Designing a Minibinder for an Ogr/Delta-Type Zinc Finger Protein

The binder covers a mostly helical surface, mixing nonpolar patches with charged side chains, on a Bacillota protein that contains an Ogr/Delta-type zinc finger domain. All structures and effects described here come from computer prediction, not experiment.

Target sequence: MRKNKKKGNNPSKMRCPYCGAPMILRSADGIYKDNSQHNTLYVCRNYPECDTYVRTRPGTAQPLGTPANRELRALRIQAHRCFDAIHQNGYMTKRDAYVWLAALLQAPQSQAHIGFLSEYSCRKVIDESTRMLQQYAQRAAIRSSKEALS

Starting binder, 74 residues: QSESEKIAALINALLEIIEHPEKYLGEDEQKEAQKIIEKLEKISKKSSKEVKKFVSFLINLVEDFIKEVKEDDD

The predicted pose of the binder on its target:
Amino acid sequence: MRKNKKKGNNPSKMRCPYCGAPMILRSADGIYKDNSQHNTLYVCRNYPECDTYVRTRPGTAQPLGTPANRELRALRIQAHRCFDAIHQNGYMTKRDAYVWLAALLQAPQSQAHIGFLSEYSCRKVIDESTRMLQQYAQRAAIRSSKEALS
Amino acid sequence: QSESEKIAALINALLEIIEHPEKYLGEDEQKEAQKIIEKLEKISKKSSKEVKKFVSFLINLVEDFIKEVKEDDD
């Protein structure tokens, strides 16, 4: 008998993973440079000293991932760029790239949001994309130089 | 003095930035990344089509990252 308690995200009990303070739901005004889309965030109570937040799904109080400080948010930006670049450069079809992403995240596609991944997932996306880029470089002969590898 | 060696070193420097974006959030680090981009753009102009395509791809990745960090500063 399994209850559907796996919200994983009782937002009223969410704690900052860096400083332990409660995460407070509020408007992104004053945090986002441009909040014309009226986003809301769960923000660490100790903001701005602790710069941790996570966006909610528009029109809801459901967080779209885990709370992230500036460093993790940078990782999410980079993972997104690396993923887009892989299929835009023709290494994979767009379809194959999304299948690969869902498998990498071990998550249903409805929950696979590349720009808001966990640190682990972001690093996997970056690492796997970088590996593909390095393989491309080797085919382009720039990486075949023995001096570059020495 | 080999241009091939210089290009490889600059490519590896960009790959380091790509793999560790959290180390490049400050203005000084971003200026250094931009210097690497500028050097690579100049030296790679005479490279093969395949090398220029890969170089342009890496540069776009890093430039887009820097732009997003500066503009959104989350």

Each candidate changes one binder residue in the current lead, initially the starting design, and is compared with that lead.

Problem: Binder Glu22, in the loop after helix 1, lies against target Glu71 and forms a salt bridge with target Arg123. What does E22Q do?

Solution: The calculation disfavors it and yields no reliable binding pose. Glutamine has a similar size but no charge, so losing the salt bridge is the likely cause.

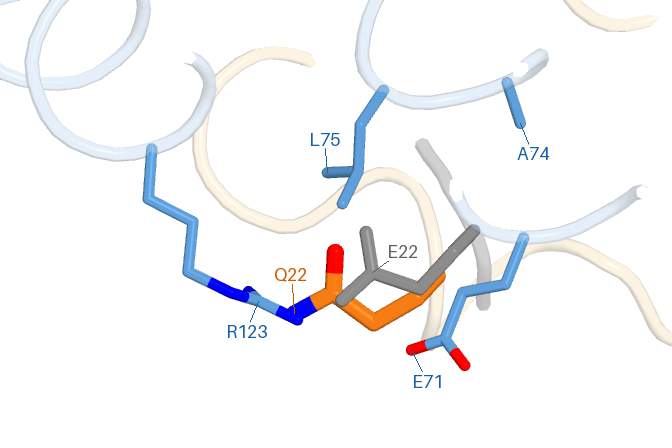
E22Q near target Glu71 and Arg123, with the old side chain gray, the new one orange and target residues blue. Dashes in these pictures mark polar contacts in a single prediction; the text follows the consensus of the predictions, so the two can differ.

Problem: Binder Leu58, in helix 3, only grazes target Leu133. How does L58S fare?

Solution: It is expected to reduce affinity, and the binder's placement becomes uncertain. So slight a contact hardly explains this; leucine may support the binder's own fold better than small, polar serine.

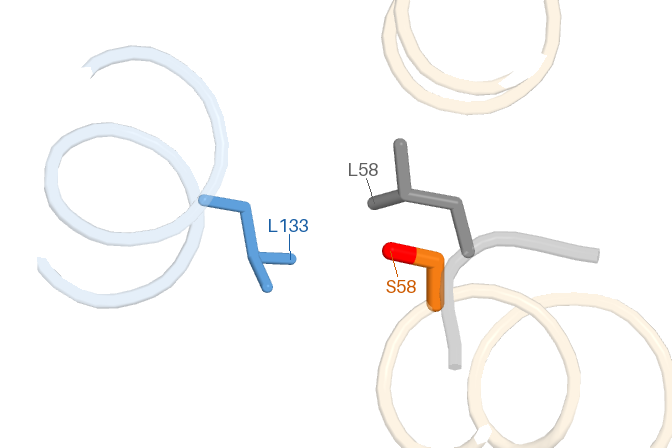
L58S beside target Leu133.

Problem: Binder Pro21, in the loop, nestles against target Leu75, Gln78 and Ile126. What follows from P21L?

Solution: The change is disfavored by the calculation, with no trustworthy pose. Leucine is also nonpolar, but it lacks the ring that restrains the backbone and may fit this spot less well.

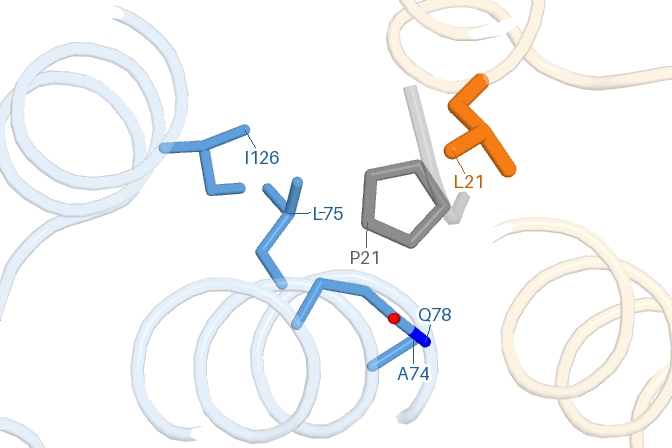
P21L near target Leu75, Gln78 and Ile126.

Problem: Binder Ile18, in helix 1, makes a backbone hydrogen bond to target Gln78. What is the effect of I18H?

Solution: Predicted affinity falls, and the docking is unresolved. Histidine has the same backbone groups, so its more polar ring probably disturbs the surrounding packing.

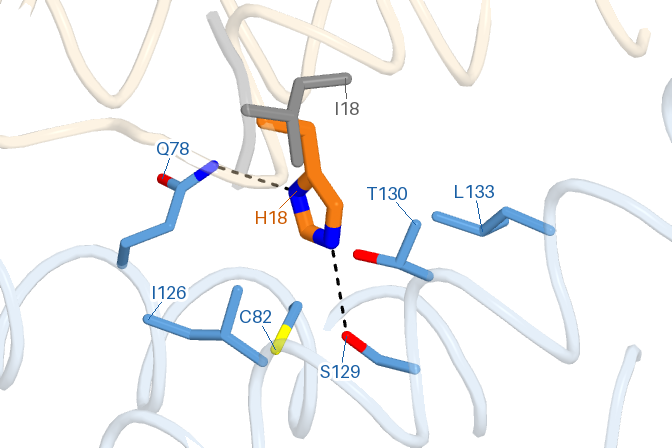
I18H near target Gln78, Ile126 and Thr130.

Problem: Binder Glu19, in helix 1, rests on target Thr130. What happens when E19K reverses its charge?

Solution: This is expected to enhance affinity, and the candidate becomes the current lead. Lys19 rests on target Ile126, while binder Ile18 gains packing against target Gln78. A positive side chain may also suit nearby target Asp127 better, though no salt bridge appears.

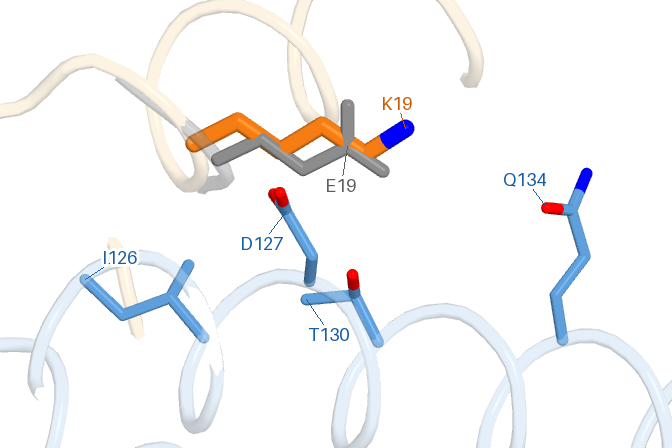
E19K near target Ile126, Asp127 and Thr130.

Problem: Binder Leu61, in helix 3, packs against target Arg81. How does L61K compare?

Solution: The calculation strongly disfavors it and cannot place the binder with confidence. Leucine can cover the hydrocarbon part of arginine, whereas lysine probably brings like charges together.

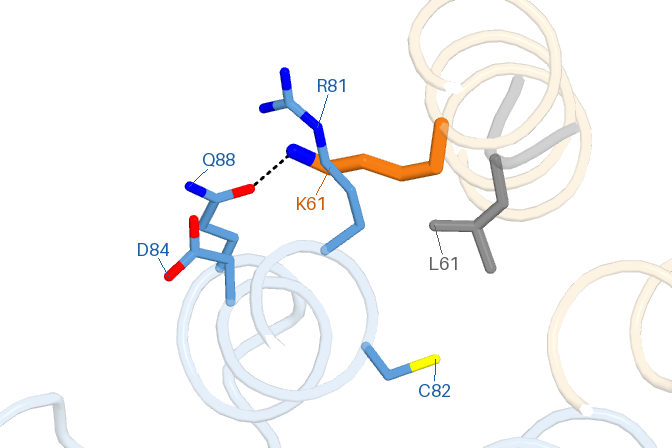
L61K near target Arg81 and Cys82.

Problem: P21N puts a small polar residue where binder Pro21 meets target Leu75, Gln78 and Ile126. What results?

Solution: A large drop in affinity is expected, and no dependable pose emerges. Like leucine, asparagine gives up proline's backbone restraint, and it probably suits the nonpolar neighbors poorly too.

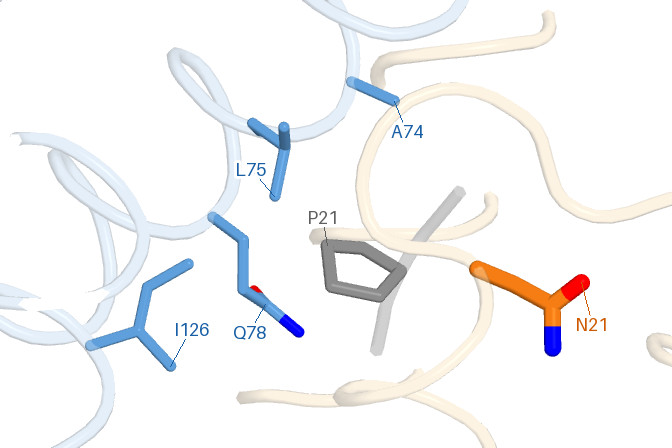
P21N laid onto the earlier design's pose, near target Leu75, Gln78 and Ile126.

Problem: With Lys19 in place, binder Glu22 still touches target Glu71 and pairs with target Arg123. What does E22Q do in this setting?

Solution: It is heavily disfavored by the calculation, again without a settled pose. The charge pair appears to matter with either residue at binder position 19.

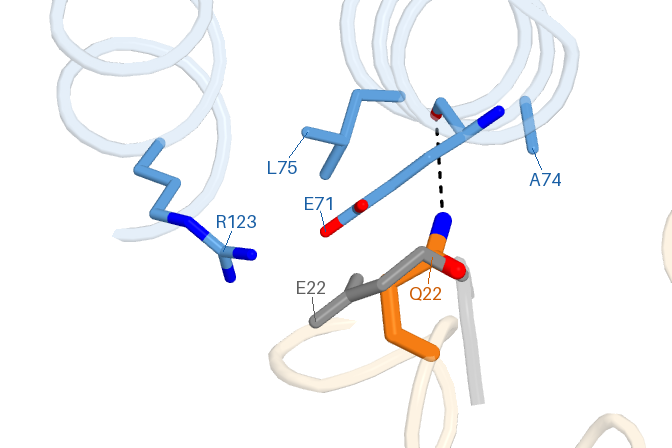
E22Q near target Glu71, Leu75 and Arg123.

Problem: Binder Lys19 lies on target Ile126. What comes of K19R?

Solution: Predicted affinity is essentially unchanged, so lysine stays. Arg19 keeps the contact and adds a hydrogen bond to target Thr130, to no clear benefit. Either long, positive side chain seems to serve.

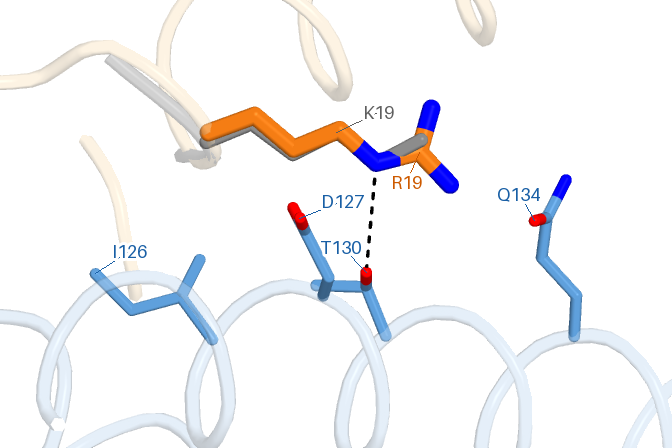
K19R near target Ile126, Asp127 and Thr130.

Problem: Binder Leu25, in the loop, packs on target Arg70 and Ala74, and its backbone hydrogen-bonds to that arginine. How does L25A fare?

Solution: It is expected to reduce affinity sharply, and the binding arrangement is left in doubt. Alanine could still make the backbone bond, which suggests that leucine's nonpolar bulk is what counts.

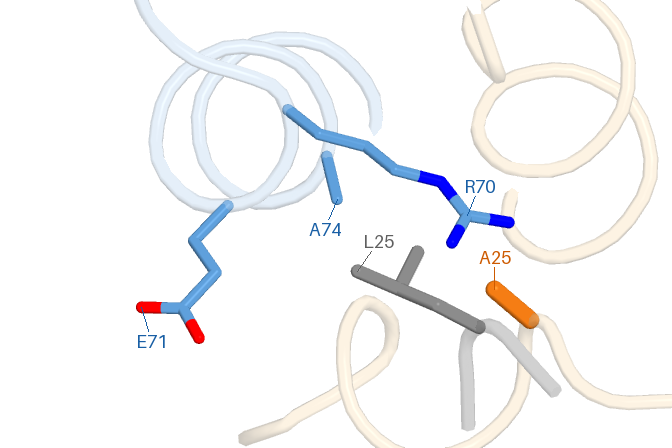
L25A laid onto the earlier design's pose, near target Arg70 and Ala74.

Problem: Binder Phe65, in helix 3, sits against target Ala74, Ile77 and Gln78. What does the added hydroxyl of F65Y do?

Solution: The calculation disfavors the candidate and finds no convincing pose. The hydroxyl may crowd this largely nonpolar patch or be buried without a partner.

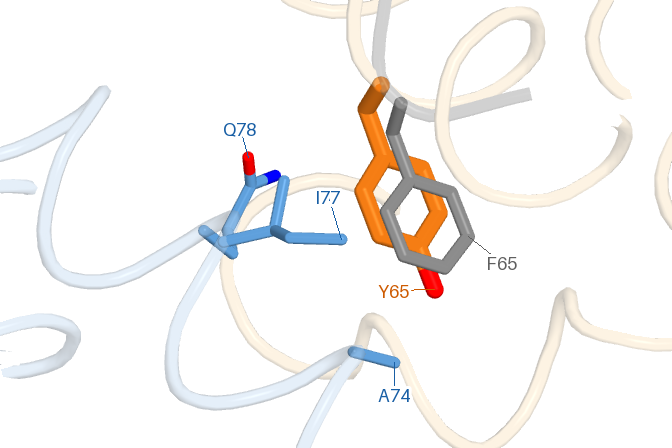
F65Y near target Ala74, Ile77 and Gln78.

Problem: Binder Phe54, in helix 3, contacts target Leu133, Gln134 and Ala137. What follows from F54L?

Solution: The calculation has no real preference, and phenylalanine stays. Leu54 contacts target Tyr136 and Ala137. Elsewhere, binder Leu15 reaches target Leu133, binder Ile18 reaches target Thr130, and binder Glu50 forms a salt bridge with target Arg143, while binder Asp72 loses its backbone hydrogen bond to target Tyr53. The gains and losses seem to cancel.

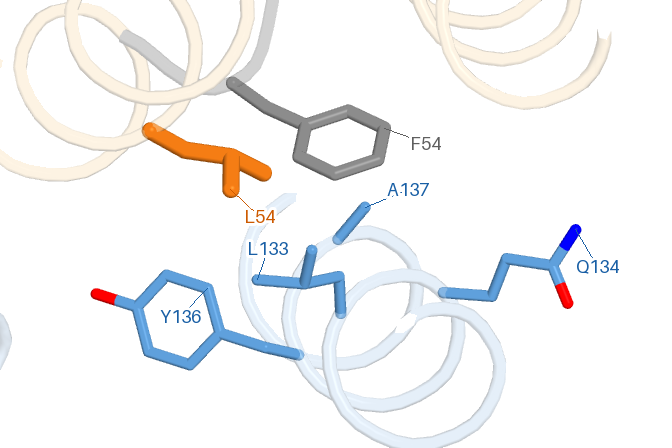
F54L near target Leu133, Gln134, Tyr136 and Ala137.

Problem: Binder Asp73, in the tail after helix 3, forms a salt bridge with target Arg70. What is the effect of D73E?

Solution: Expected affinity stays about level, and the change is not kept. Glu73 retains the salt bridge and adds packing on the same arginine, so either acidic side chain appears to reach its partner.

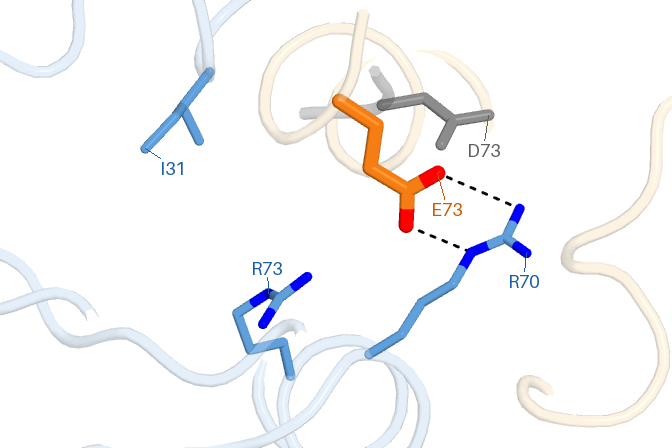
D73E near target Arg70 and Arg73.

Problem: P21F places an aromatic side chain where binder Pro21 touches target Leu75, Gln78 and Ile126. How does it fare?

Solution: The calculation strongly disfavors it, and no credible pose is found. Phenylalanine is probably too bulky here. Since leucine and asparagine also lose out, proline's compact shape and restrained backbone seem to matter more than nonpolar character alone.

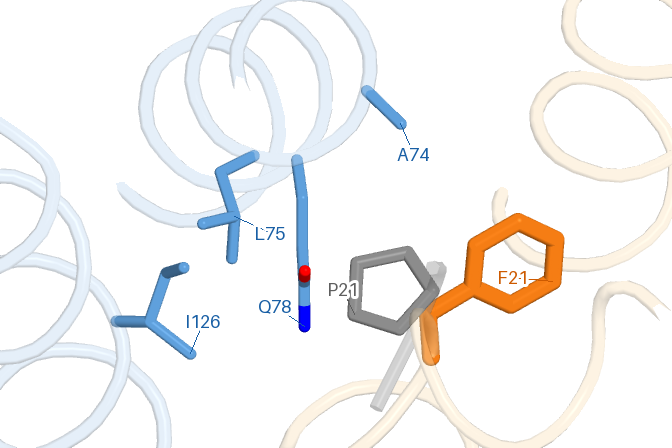
P21F near target Leu75, Gln78 and Ile126.

Problem: Binder Glu71, late in helix 3, just brushes target Lys33. How does E71D compare?

Solution: It is neither favored nor disfavored, leaving the current lead in place. Asp71 only skims target Tyr32 and Lys33, as might be expected of a peripheral position that contributes little.

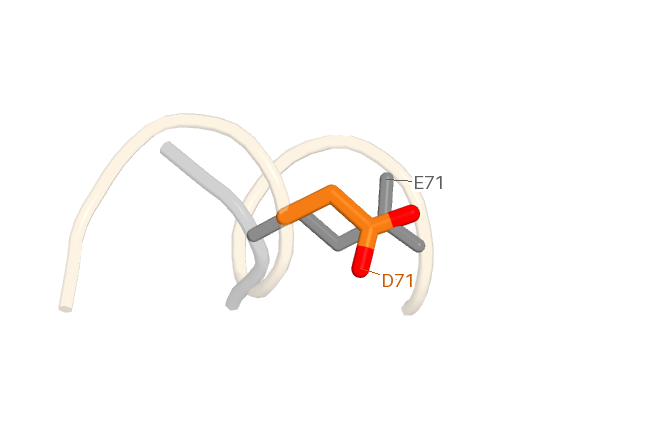
E71D, with no target residue close enough to be drawn.

Problem: Binder Phe57, in helix 3, lies against target Ala85, Asn89 and Leu133. What comes of F57L?

Solution: It is expected to enhance affinity greatly and becomes the current lead. Leu57 keeps the contacts with target Asn89 and Leu133 and trades target Ala85 for Tyr91. The smaller, branched side chain may let the helix seat better, though the contacts alone do not explain so large a gain.

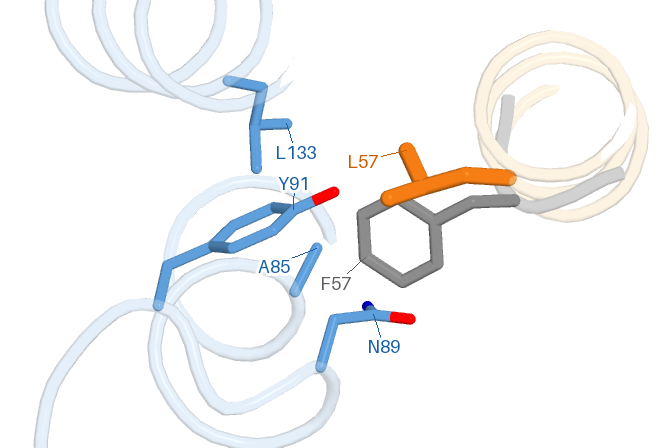
F57L near target Ala85, Asn89, Tyr91 and Leu133.

The best design overall carries E19K/F57L. The calculation favors it far above the start and models its interface with confidence.

Final binder sequence: QSESEKIAALINALLEIIKHPEKYLGEDEQKEAQKIIEKLEKISKKSSKEVKKFVSLLINLVEDFIKEVKEDDD

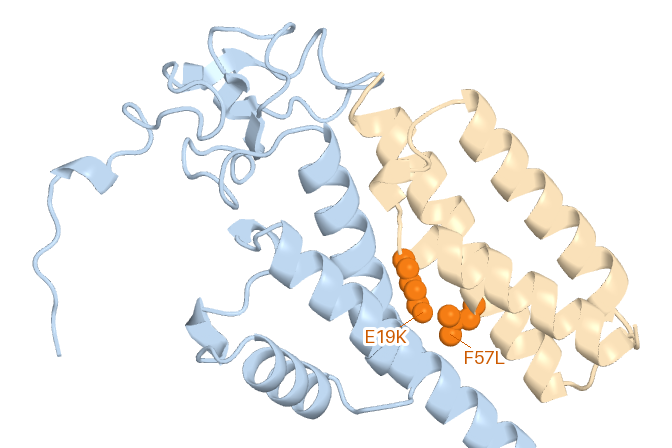
The whole final complex, with the target pale blue, the binder pale orange and the side chains that differ from the start as orange spheres.

For this target, the predictions favor a nonpolar face on binder helix 3: Leu57 against target Asn89, Tyr91 and Leu133, Leu61 against target Arg81 and Cys82, Phe65 against target Ala74, Ile77 and Gln78, and phenylalanine or leucine at binder position 54. In and near the binder's loop, they favor Ile18, compact Pro21, the bulk of Leu25 and the negative charge of Glu22 opposite target Arg123. Lysine or arginine suits binder position 19, and either acid serves at positions 71 and 73. The predictions argue against replacing the proline, neutralizing Glu22, shrinking Leu25, or adding polar or charged groups at binder positions 18, 58, 61 and 65.